A long helical surface poses a chemical problem: a binder must cover exposed aromatic and aliphatic side chains while accommodating the charges scattered among them. The target here was a phasin domain-containing protein from Gammaproteobacteria, possibly a single domain of it, and the starting binder was an 88-residue minibinder with two helices. All structures were predicted, and each reported effect reflects a computed assessment of the interface rather than a measurement.

Target sequence: MSSFEPSFYRMKLNTLNEEFENTTFSKSDYSEYWEHLRTQWNDAAGRGVNTREMTPLISTYDELLEQNIKVTNVKERCAEHFEQLQKLLNQAAHHHEQFTDMMSLLSNQSQERDRTLRTSENMAKQVEEQQKSVTAKKQAANSHVKPI

Starting binder: MDELEKIYKKYRKKLSKISDKFESIIKDLRQEFDEYFKGDPFDNPFKKIYYEHAIYRLEKSYKNFNAFAEVSLEVDDIEEKLLKKIKK

In silico complex, binder last:
Amino acid sequence: MSSFEPSFYRMKLNTLNEEFENTTFSKSDYSEYWEHLRTQWNDAAGRGVNTREMTPLISTYDELLEQNIKVTNVKERCAEHFEQLQKLLNQAAHHHEQFTDMMSLLSNQSQERDRTLRTSENMAKQVEEQQKSVTAKKQAANSHVKPI
Amino acid sequence: MDELEKIYKKYRKKLSKISDKFESIIKDLRQEFDEYFKGDPFDNPFKKIYYEHAIYRLEKSYKNFNAFAEVSLEVDDIEEKLLKKIKK
């Protein structure tokens, strides 16, 4: 699954603007050449080709070029928003990493406290068992002594 | 945004319309030029060169237009994918 990549969108938008310049230049080139040719091909056949074919093409193309300015402005705003969102996502990822690091530190401290507590409990149990053994040996010794 | 969606739909319709017209016009114009010069090629050698240059410019413009249109569709696809990721 691809990641969120505003830089790829920006790269393709730059390519789109370059291709727009190329197609704009090409359209101007053939449009100017066609106007020159019309002065030399002005019989019924030439006028027919101009009316049926070239004028509708050039007109539709000019309308597209004007509309592309609006579309390009929208896409520029889109690119800026995607780029700002990426900055916010990077900041959020950094804060999440800091939080995860703090939770790991607290977990280690908790484990260390548990280990210390268990060691203290074992020592207390060893002292208690020694006290019971001493008491039992005192009682056993007392029971073998004649009243003496 | 109804108005932005209308602008995009109108724009794509014009892209398709222009692409369809280029193919048709180049074919028709080549036929018209061939018919126009059929009778006497020696009377109009320079005129024939001018007309072939007109077709060449149209073919170059068609190629450049297709490159532009292809990138426009790619940008739209990437834009849609990024917008879907934002909604998650």
């Amino acid at each position: 699954m691809s990641s969120f990549e505003p830089s790829f969108y920006r790269m393709k938008l730059n390519t789109l603007n370059e291709e727009f310049e190329n197609t704009t230049f090409s359209k101007s080139d053939y449009s100017e050449y066609w106007e020159h040719l019309r002065t030399q091909w002005n019989d019924a056949a030439g006028r027919g080709v101009n009316t049926r074919e070239m004028t509708p093409l050039i007109s539709t193309y000019d309308e597209l070029l004007e509309q592309n300015i609006k579309v390009t402005n929208v896409k520029e705003r889109c690119a800026e928003h995607f780029e700002q969102l990426q900055k916010l996502l990077n900041q959020a990822a950094h804060h999440h990493e800091q939080f995860t690091d703090m939770m790991s530190l607290l977990s280690n401290q908790s484990q260390e406290r548990d280990r210390t507590l268990r060691t203290s409990e074992n020592m207390a149990k060893q002292v208690e068992e020694q006290q019971k053994s001493v008491t039992a040996k005192k009682q056993a010794a007392n029971s073998h002594v004649k009243p003496i | 945004m109804d108005e932005l969606e209308k602008i995009y739909k109108k724009y794509r319709k014009k892209l398709s319309k222009i692409s369809d017209k280029f193919e048709s016009i180049i074919k028709d114009l080549r036929q018209e030029f061939d018919e126009y010069f059929k009778g006497d090629p020696f009377d109009n050698p320079f005129k024939k060169i001018y007309y072939e240059h007109a077709i060449y410019r149209l073919e170059k413009s068609y190629k450049n237009f297709n490159a532009f249109a292809e990138v426009s569709l790619e940008v739209d696809d990437i834009e849609e994918k990024l917008l879907k990721k934002i909604k998650k």

Each variant was made from, and compared with, the best design so far. Residues belong to the binder unless identified as the target's.

## Variant 1

Leu82→Tyr left the ranking essentially unchanged and was not kept. Near the end of helix 2, leucine lay against target Phe4, Tyr9 and Phe82. Tyrosine retained these neighbours and added a hydrogen bond to the backbone of target Glu5, without evident benefit.

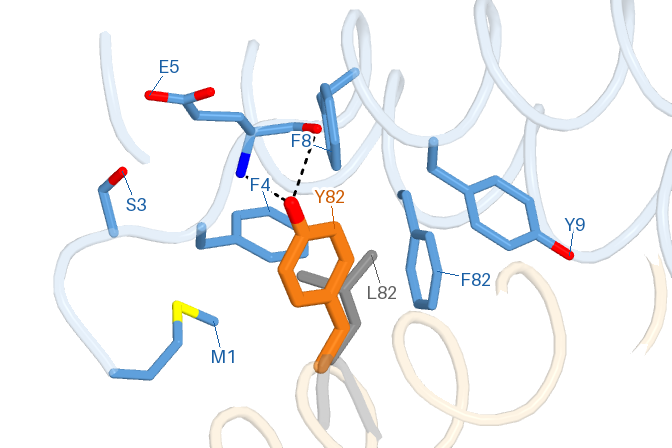
Leu82→Tyr beside target Phe4, Glu5, Tyr9 and Phe82, with the old side chain gray, the new one orange and target residues blue. Only one of the repeated predictions is pictured each time, with dashes for its possible hydrogen bonds; the description keeps to bonds found in a majority of the models.

## Variant 2

Lys85→Gln also ranked level and was set aside. Lysine hydrogen-bonded to the backbone of target Ser2 and Ser3. Glutamine bonded to the same residues and touched target Phe4, suggesting that a neutral polar group could serve here.

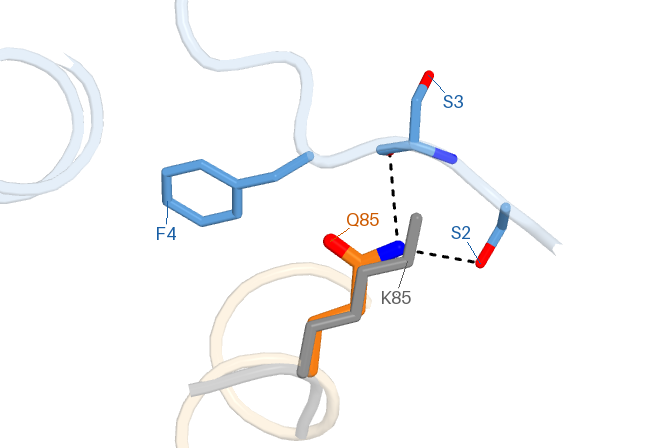
Lys85→Gln near target Ser2, Ser3 and Phe4.

## Variant 3

Ile25→Val ranked better and became the best design so far. Both side chains rested on target Glu53 and Leu57 from helix 1, so their own contacts did not explain the gain. One turn away, Lys21 acquired a salt bridge to target Glu53 and a hydrogen bond to the backbone of target Arg52. The smaller valine may have let this region settle differently.

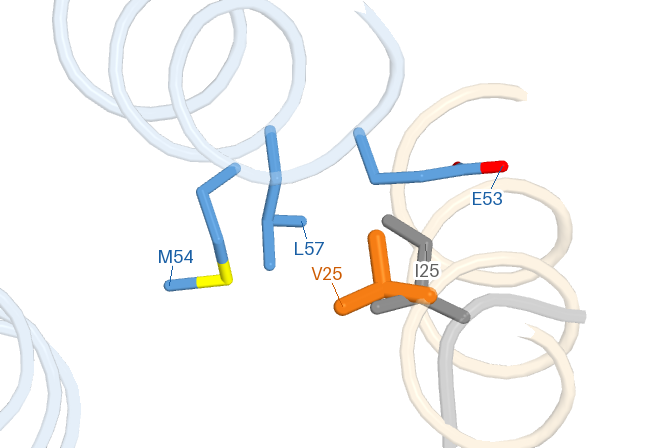
Ile25→Val with target Glu53, Met54 and Leu57.

## Variant 4

Together, Tyr11→Trp, Ile18→Lys and Asp28→Gly were predicted to destabilize the complex and were discarded. Tryptophan covered the same surface as tyrosine but lacked its hydrogen bond to target Asn68. Lysine brought a charge beside hydrophobic target Leu64, while glycine, a poor helix former, gave up a salt bridge to target Arg52. Any of these helix 1 changes could have contributed.

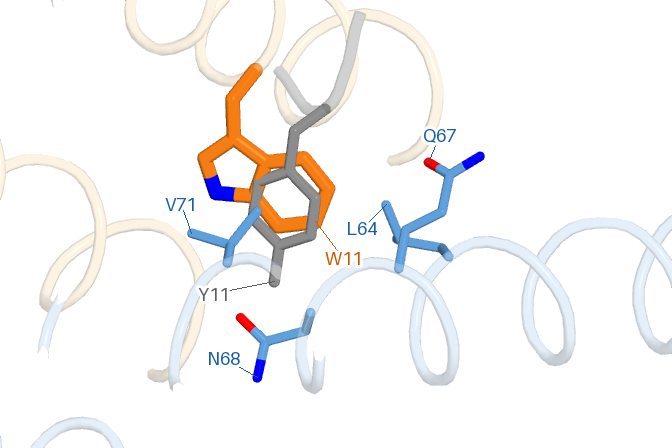
Tyr11→Trp against target Leu64, Gln67, Asn68 and Val71.

## Variant 5

The combination of Tyr11→Phe, Ser24→Asp and Asp76→Ala ranked worse and was dropped. Where tyrosine had spanned target Leu64, Gln67, Asn68 and Val71, phenylalanine only grazed that leucine. Asp24 lost serine's hydrogen bond to target Glu53, plausibly through charge repulsion, and Ala76 could not maintain the salt bridge to target Lys75.

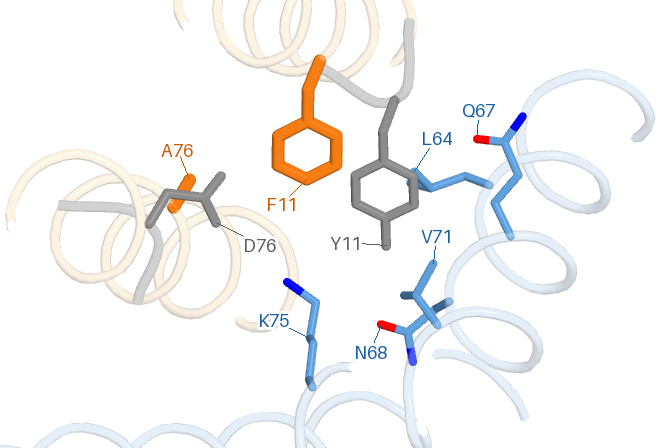
Tyr11→Phe and Asp76→Ala with target Leu64, Gln67, Asn68, Val71 and Lys75.

## Variant 6

Leu82→Tyr, now tested alongside Val25, again made no appreciable difference and was not adopted. The ring kept leucine's aromatic partners and bonded to the backbone of target Glu5 as before. Leucine apparently covered this patch adequately.

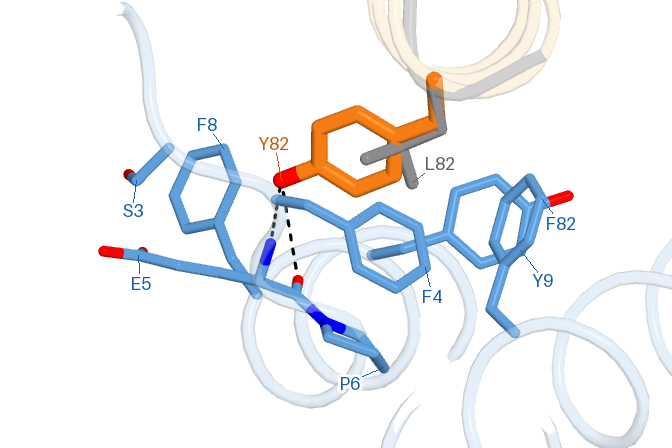
Leu82→Tyr among target Phe4, Glu5, Tyr9 and Phe82.

## Variant 7

Val25→Arg, Arg57→Met and Glu74→Gln were expected to hurt as a group, and none was retained. Arg25 paired with target Glu53 but left target Leu57, and Lys21 lost its own bridge to that glutamate. On helix 2, Met57 stayed against target Tyr30 and Tyr33 but gave up the salt bridge to target Asp29. Gln74 reduced a salt bridge with target Lys12 to a hydrogen bond. The new ion pair apparently did not repay these losses.

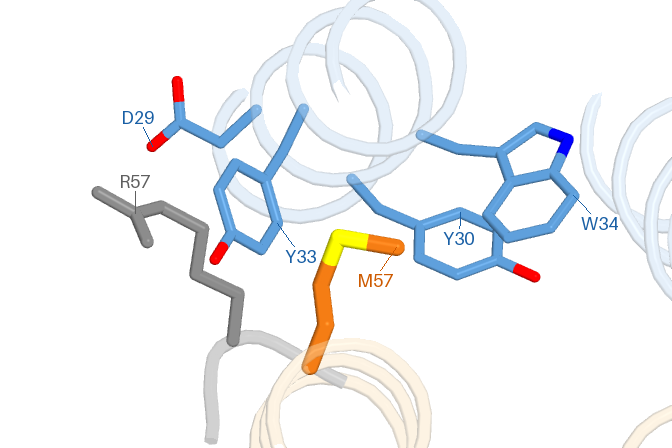
Arg57→Met near target Asp29, Tyr30, Tyr33 and Trp34.

## Variant 8

With Lys21→Leu, Phe33→Val and Glu79→Leu, the ranking held steady, and the substitutions were not carried forward. Leu21 kept target Pro56 and Leu57 but lost lysine's polar contacts, and Val33 fell short of target Trp41. Leu79 gave up bonds to target Tyr9 and Lys75, yet still lay against that tyrosine and target Cys78 and also reached target Phe82. Hydrophobic contact may have offset the lost polar interactions.

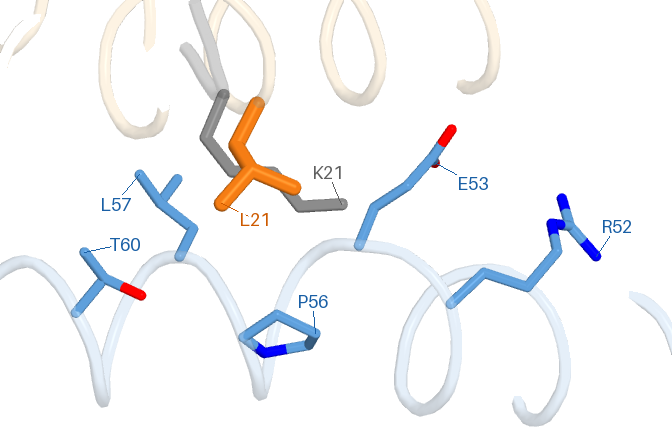
Lys21→Leu beside target Arg52, Glu53, Pro56 and Leu57.

## Variant 9

Tyr11→Val, Ala54→Phe and Leu82→Gln had no clear net effect on the ranking and were left behind. Valine lost target Asn68 and Val71, while glutamine traded target Tyr9 for a bond to the backbone of target Glu5. Where Ala54 had touched only target Tyr33, phenylalanine also reached target Tyr30, Trp34, Leu37 and Met54. A gain there could have masked losses elsewhere, but it was never tested alone.

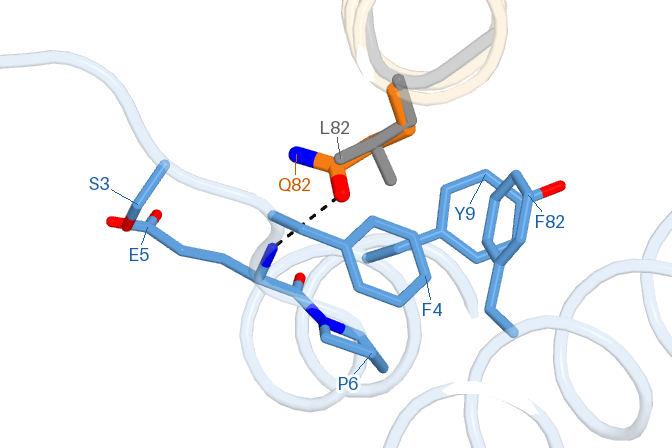
Leu82→Gln with target Phe4, Glu5, Tyr9 and Phe82.

## Variant 10

A worse ranking followed Glu32→Ala, Arg57→Pro and Glu79→Asp, which were rejected. Alanine surrendered contact with target Trp41 and Val49 and a salt bridge to target Arg52. Proline removed the bridge to target Asp29 and probably strained helix 2, since it lacks a backbone amide hydrogen. Aspartate preserved its bonds to target Tyr9 and Lys75 but no longer reached target Cys78.

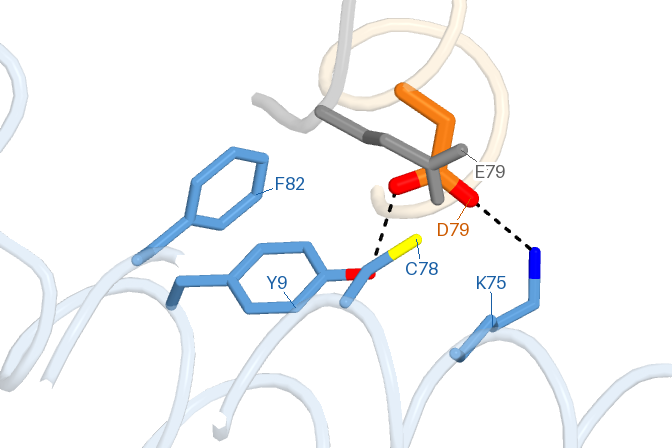
Glu79→Asp near target Tyr9, Lys75, Cys78 and Phe82.

## Variant 11

Tyr50→Glu was predicted neither to help nor to hurt and was not kept. Early in helix 2, the ring's contacts with target Tyr33, Leu37 and Gln40 disappeared, while a backbone hydrogen bond to that tyrosine persisted. The ring therefore seemed dispensable.

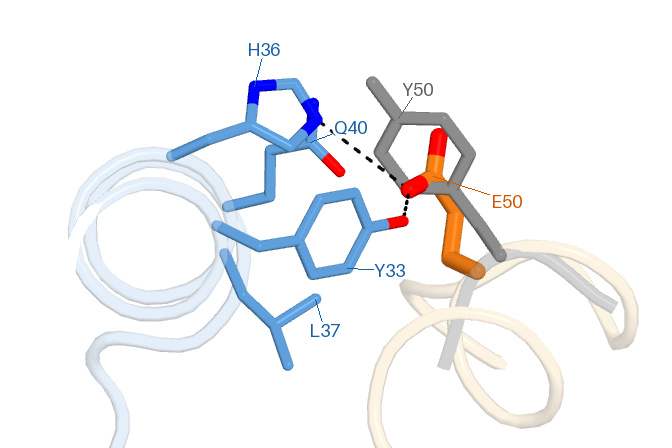
Tyr50→Glu beside target Tyr33, Leu37 and Gln40.

## Variant 12

Leu58→Ile, Glu79→Asp and Ile86→Leu jointly ranked worse and were discarded, although each was chemically conservative. Ile58 still met target Tyr30 and Met54, and Asp79 again missed target Cys78. At the end of helix 2, Leu86 lost isoleucine's hold on target Phe4, Phe82 and Leu85. Phe65 also lost target Tyr61 and Leu64, suggesting that small differences in shape had altered the fit along the helix.

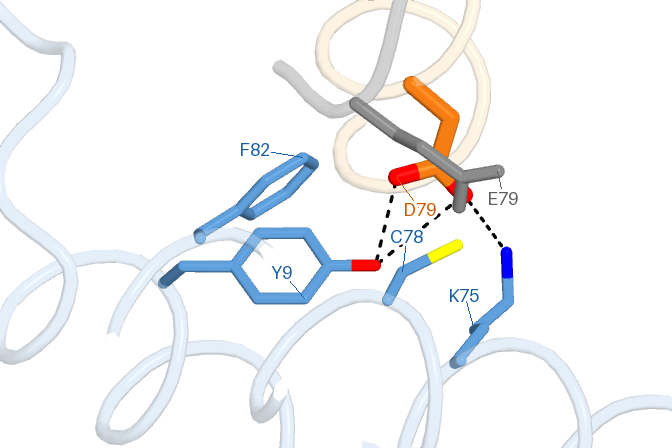
Glu79→Asp with target Tyr9, Lys75, Cys78 and Phe82.

## Variant 13

Phe37→Tyr ranked about the same and was not adopted. Neither ring made lasting contact with the target from this helix 1 position, so the added hydroxyl had no apparent partner there.

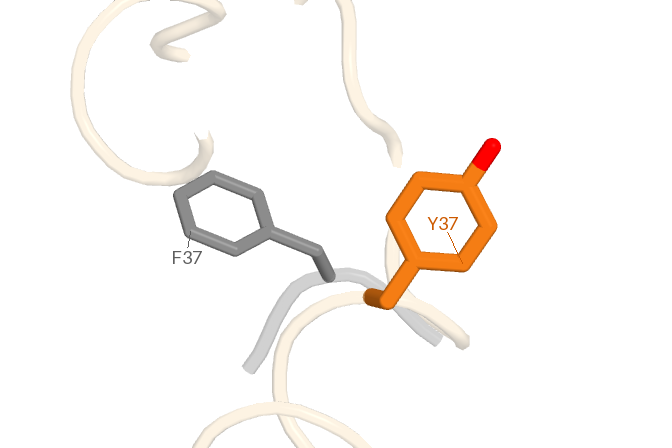
Phe37→Tyr, with no target residue close enough to be drawn.

## Variant 14

Phe33→Leu, Phe68→Leu and Glu79→Ala were predicted to destabilize the complex strongly and were rejected. Leu33 lost target Trp41, though a similar loss had been tolerated in variant 8. Leu68 still touched target Leu16, Glu19, Phe20 and Thr23, but may have filled the space less well than a ring. Ala79 lost its bonds to target Tyr9 and Lys75, with less hydrophobic surface than Leu79 to compensate.

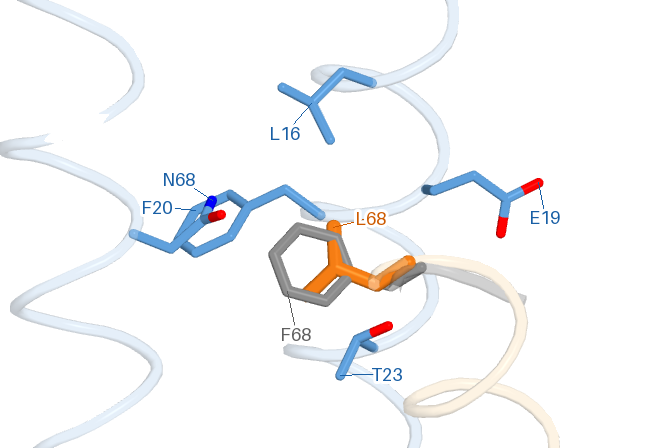
Phe68→Leu among target Leu16, Glu19, Phe20, Thr23 and Asn68.

## Variant 15

Tyr36→Lys produced no meaningful shift in rank and was set aside. Tyrosine had only brushed target Trp41 and Asp43, whereas lysine lay against the tryptophan. This peripheral helix 1 position did not appear to need a ring.

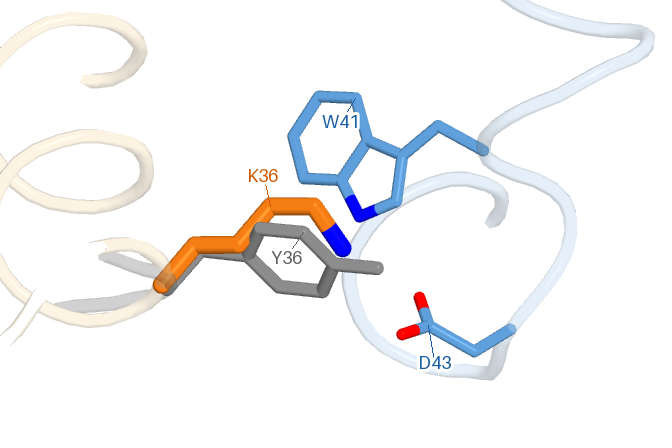
Tyr36→Lys near target Trp41 and Asp43.

## Variant 16

The variant carrying Phe33→Met, Leu58→Arg and Leu82→Ile ranked far worse and was dropped. Met33 and Ile82 preserved their predecessors' contacts. Arg58 lost target Met54 and placed a charge against target Tyr30, while nearby Ala54 lost target Tyr33. A charge in this largely hydrophobic stretch was a plausible cause, though it was not isolated.

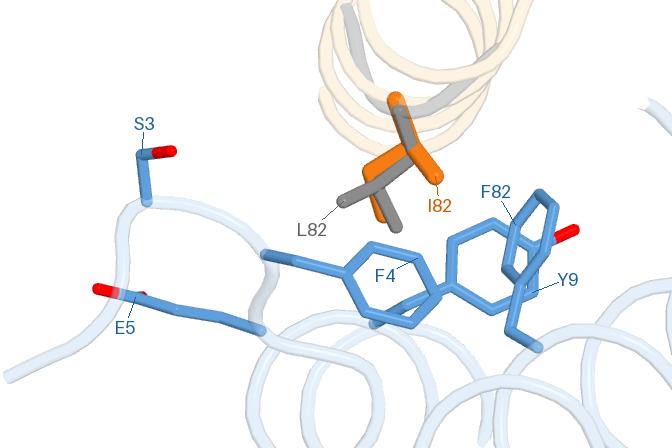
Leu82→Ile with target Phe4, Tyr9 and Phe82.

## Variant 17

Ile18→Phe, Tyr36→Gln and Ile86→Phe were together expected to help, and all were kept. Phe18 added target Leu57 to isoleucine's contacts with target Thr60, Tyr61 and Leu64. Gln36 settled against target Trp41. Phe86 left target Phe4 but retained target Phe82 and Leu85 and gained target Pro6, Gln86 and Leu89. Broader hydrophobic coverage probably contributed, although no substitution could be credited individually.

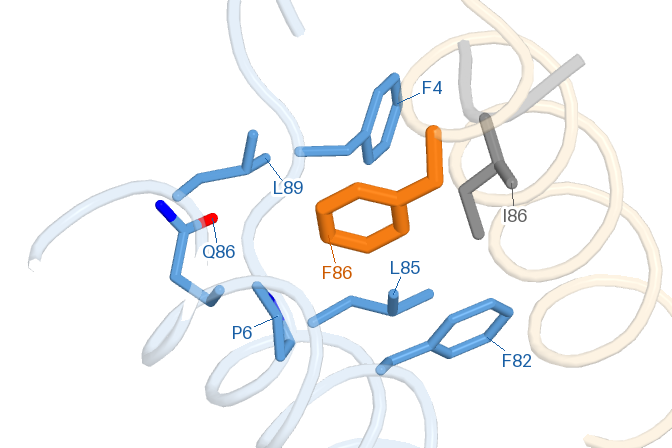
Ile86→Phe beside target Pro6, Phe82, Leu85, Gln86 and Leu89.

## Final design and site preferences

Variant 17 was the best design overall, combining Ile18→Phe, Ile25→Val, Tyr36→Gln and Ile86→Phe. It ranked better than the start, and its interface was predicted with confidence.

Final binder: MDELEKIYKKYRKKLSKFSDKFESVIKDLRQEFDEQFKGDPFDNPFKKIYYEHAIYRLEKSYKNFNAFAEVSLEVDDIEEKLLKKFKK

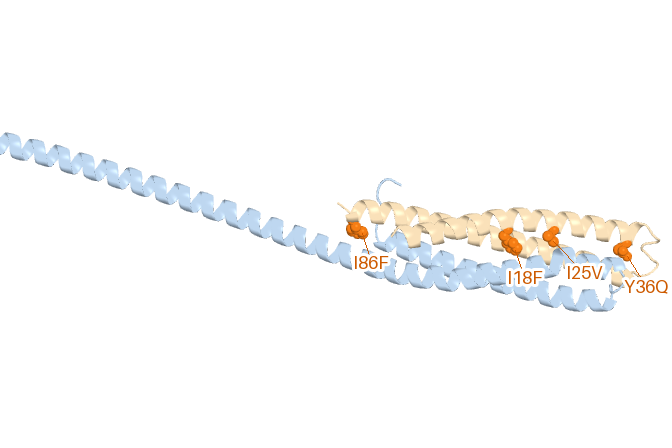
The final complex, with the target pale blue, the binder pale orange and side chains that differ from the start shown as orange spheres.

The predictions favored hydrophobic coverage along both helices: Phe18 against target Leu57, Tyr61 and Leu64, a compact Val25 beside target Leu57, Leu58 on target Tyr30, Phe68 against target Leu16 and Phe20, and Phe86 by target Phe82, Leu85 and Leu89. Only valine's benefit was isolated, so the other preferences remain inferences from combined substitutions.

The favored design also kept Tyr11 across target Leu64 and Val71, and complementary charges: Arg57 for target Asp29, Glu74 for target Lys12, and Asp76 and Glu79 for target Lys75. Positions 36, 37, 50, 82 and 85 each tolerated a single substitution with little predicted effect. The predictions argued against combinations that put positive charge at hydrophobic positions 18, 25 or 58, introduced glycine or proline into a helix, removed the ring at 68, or shortened Glu79 to aspartate or alanine.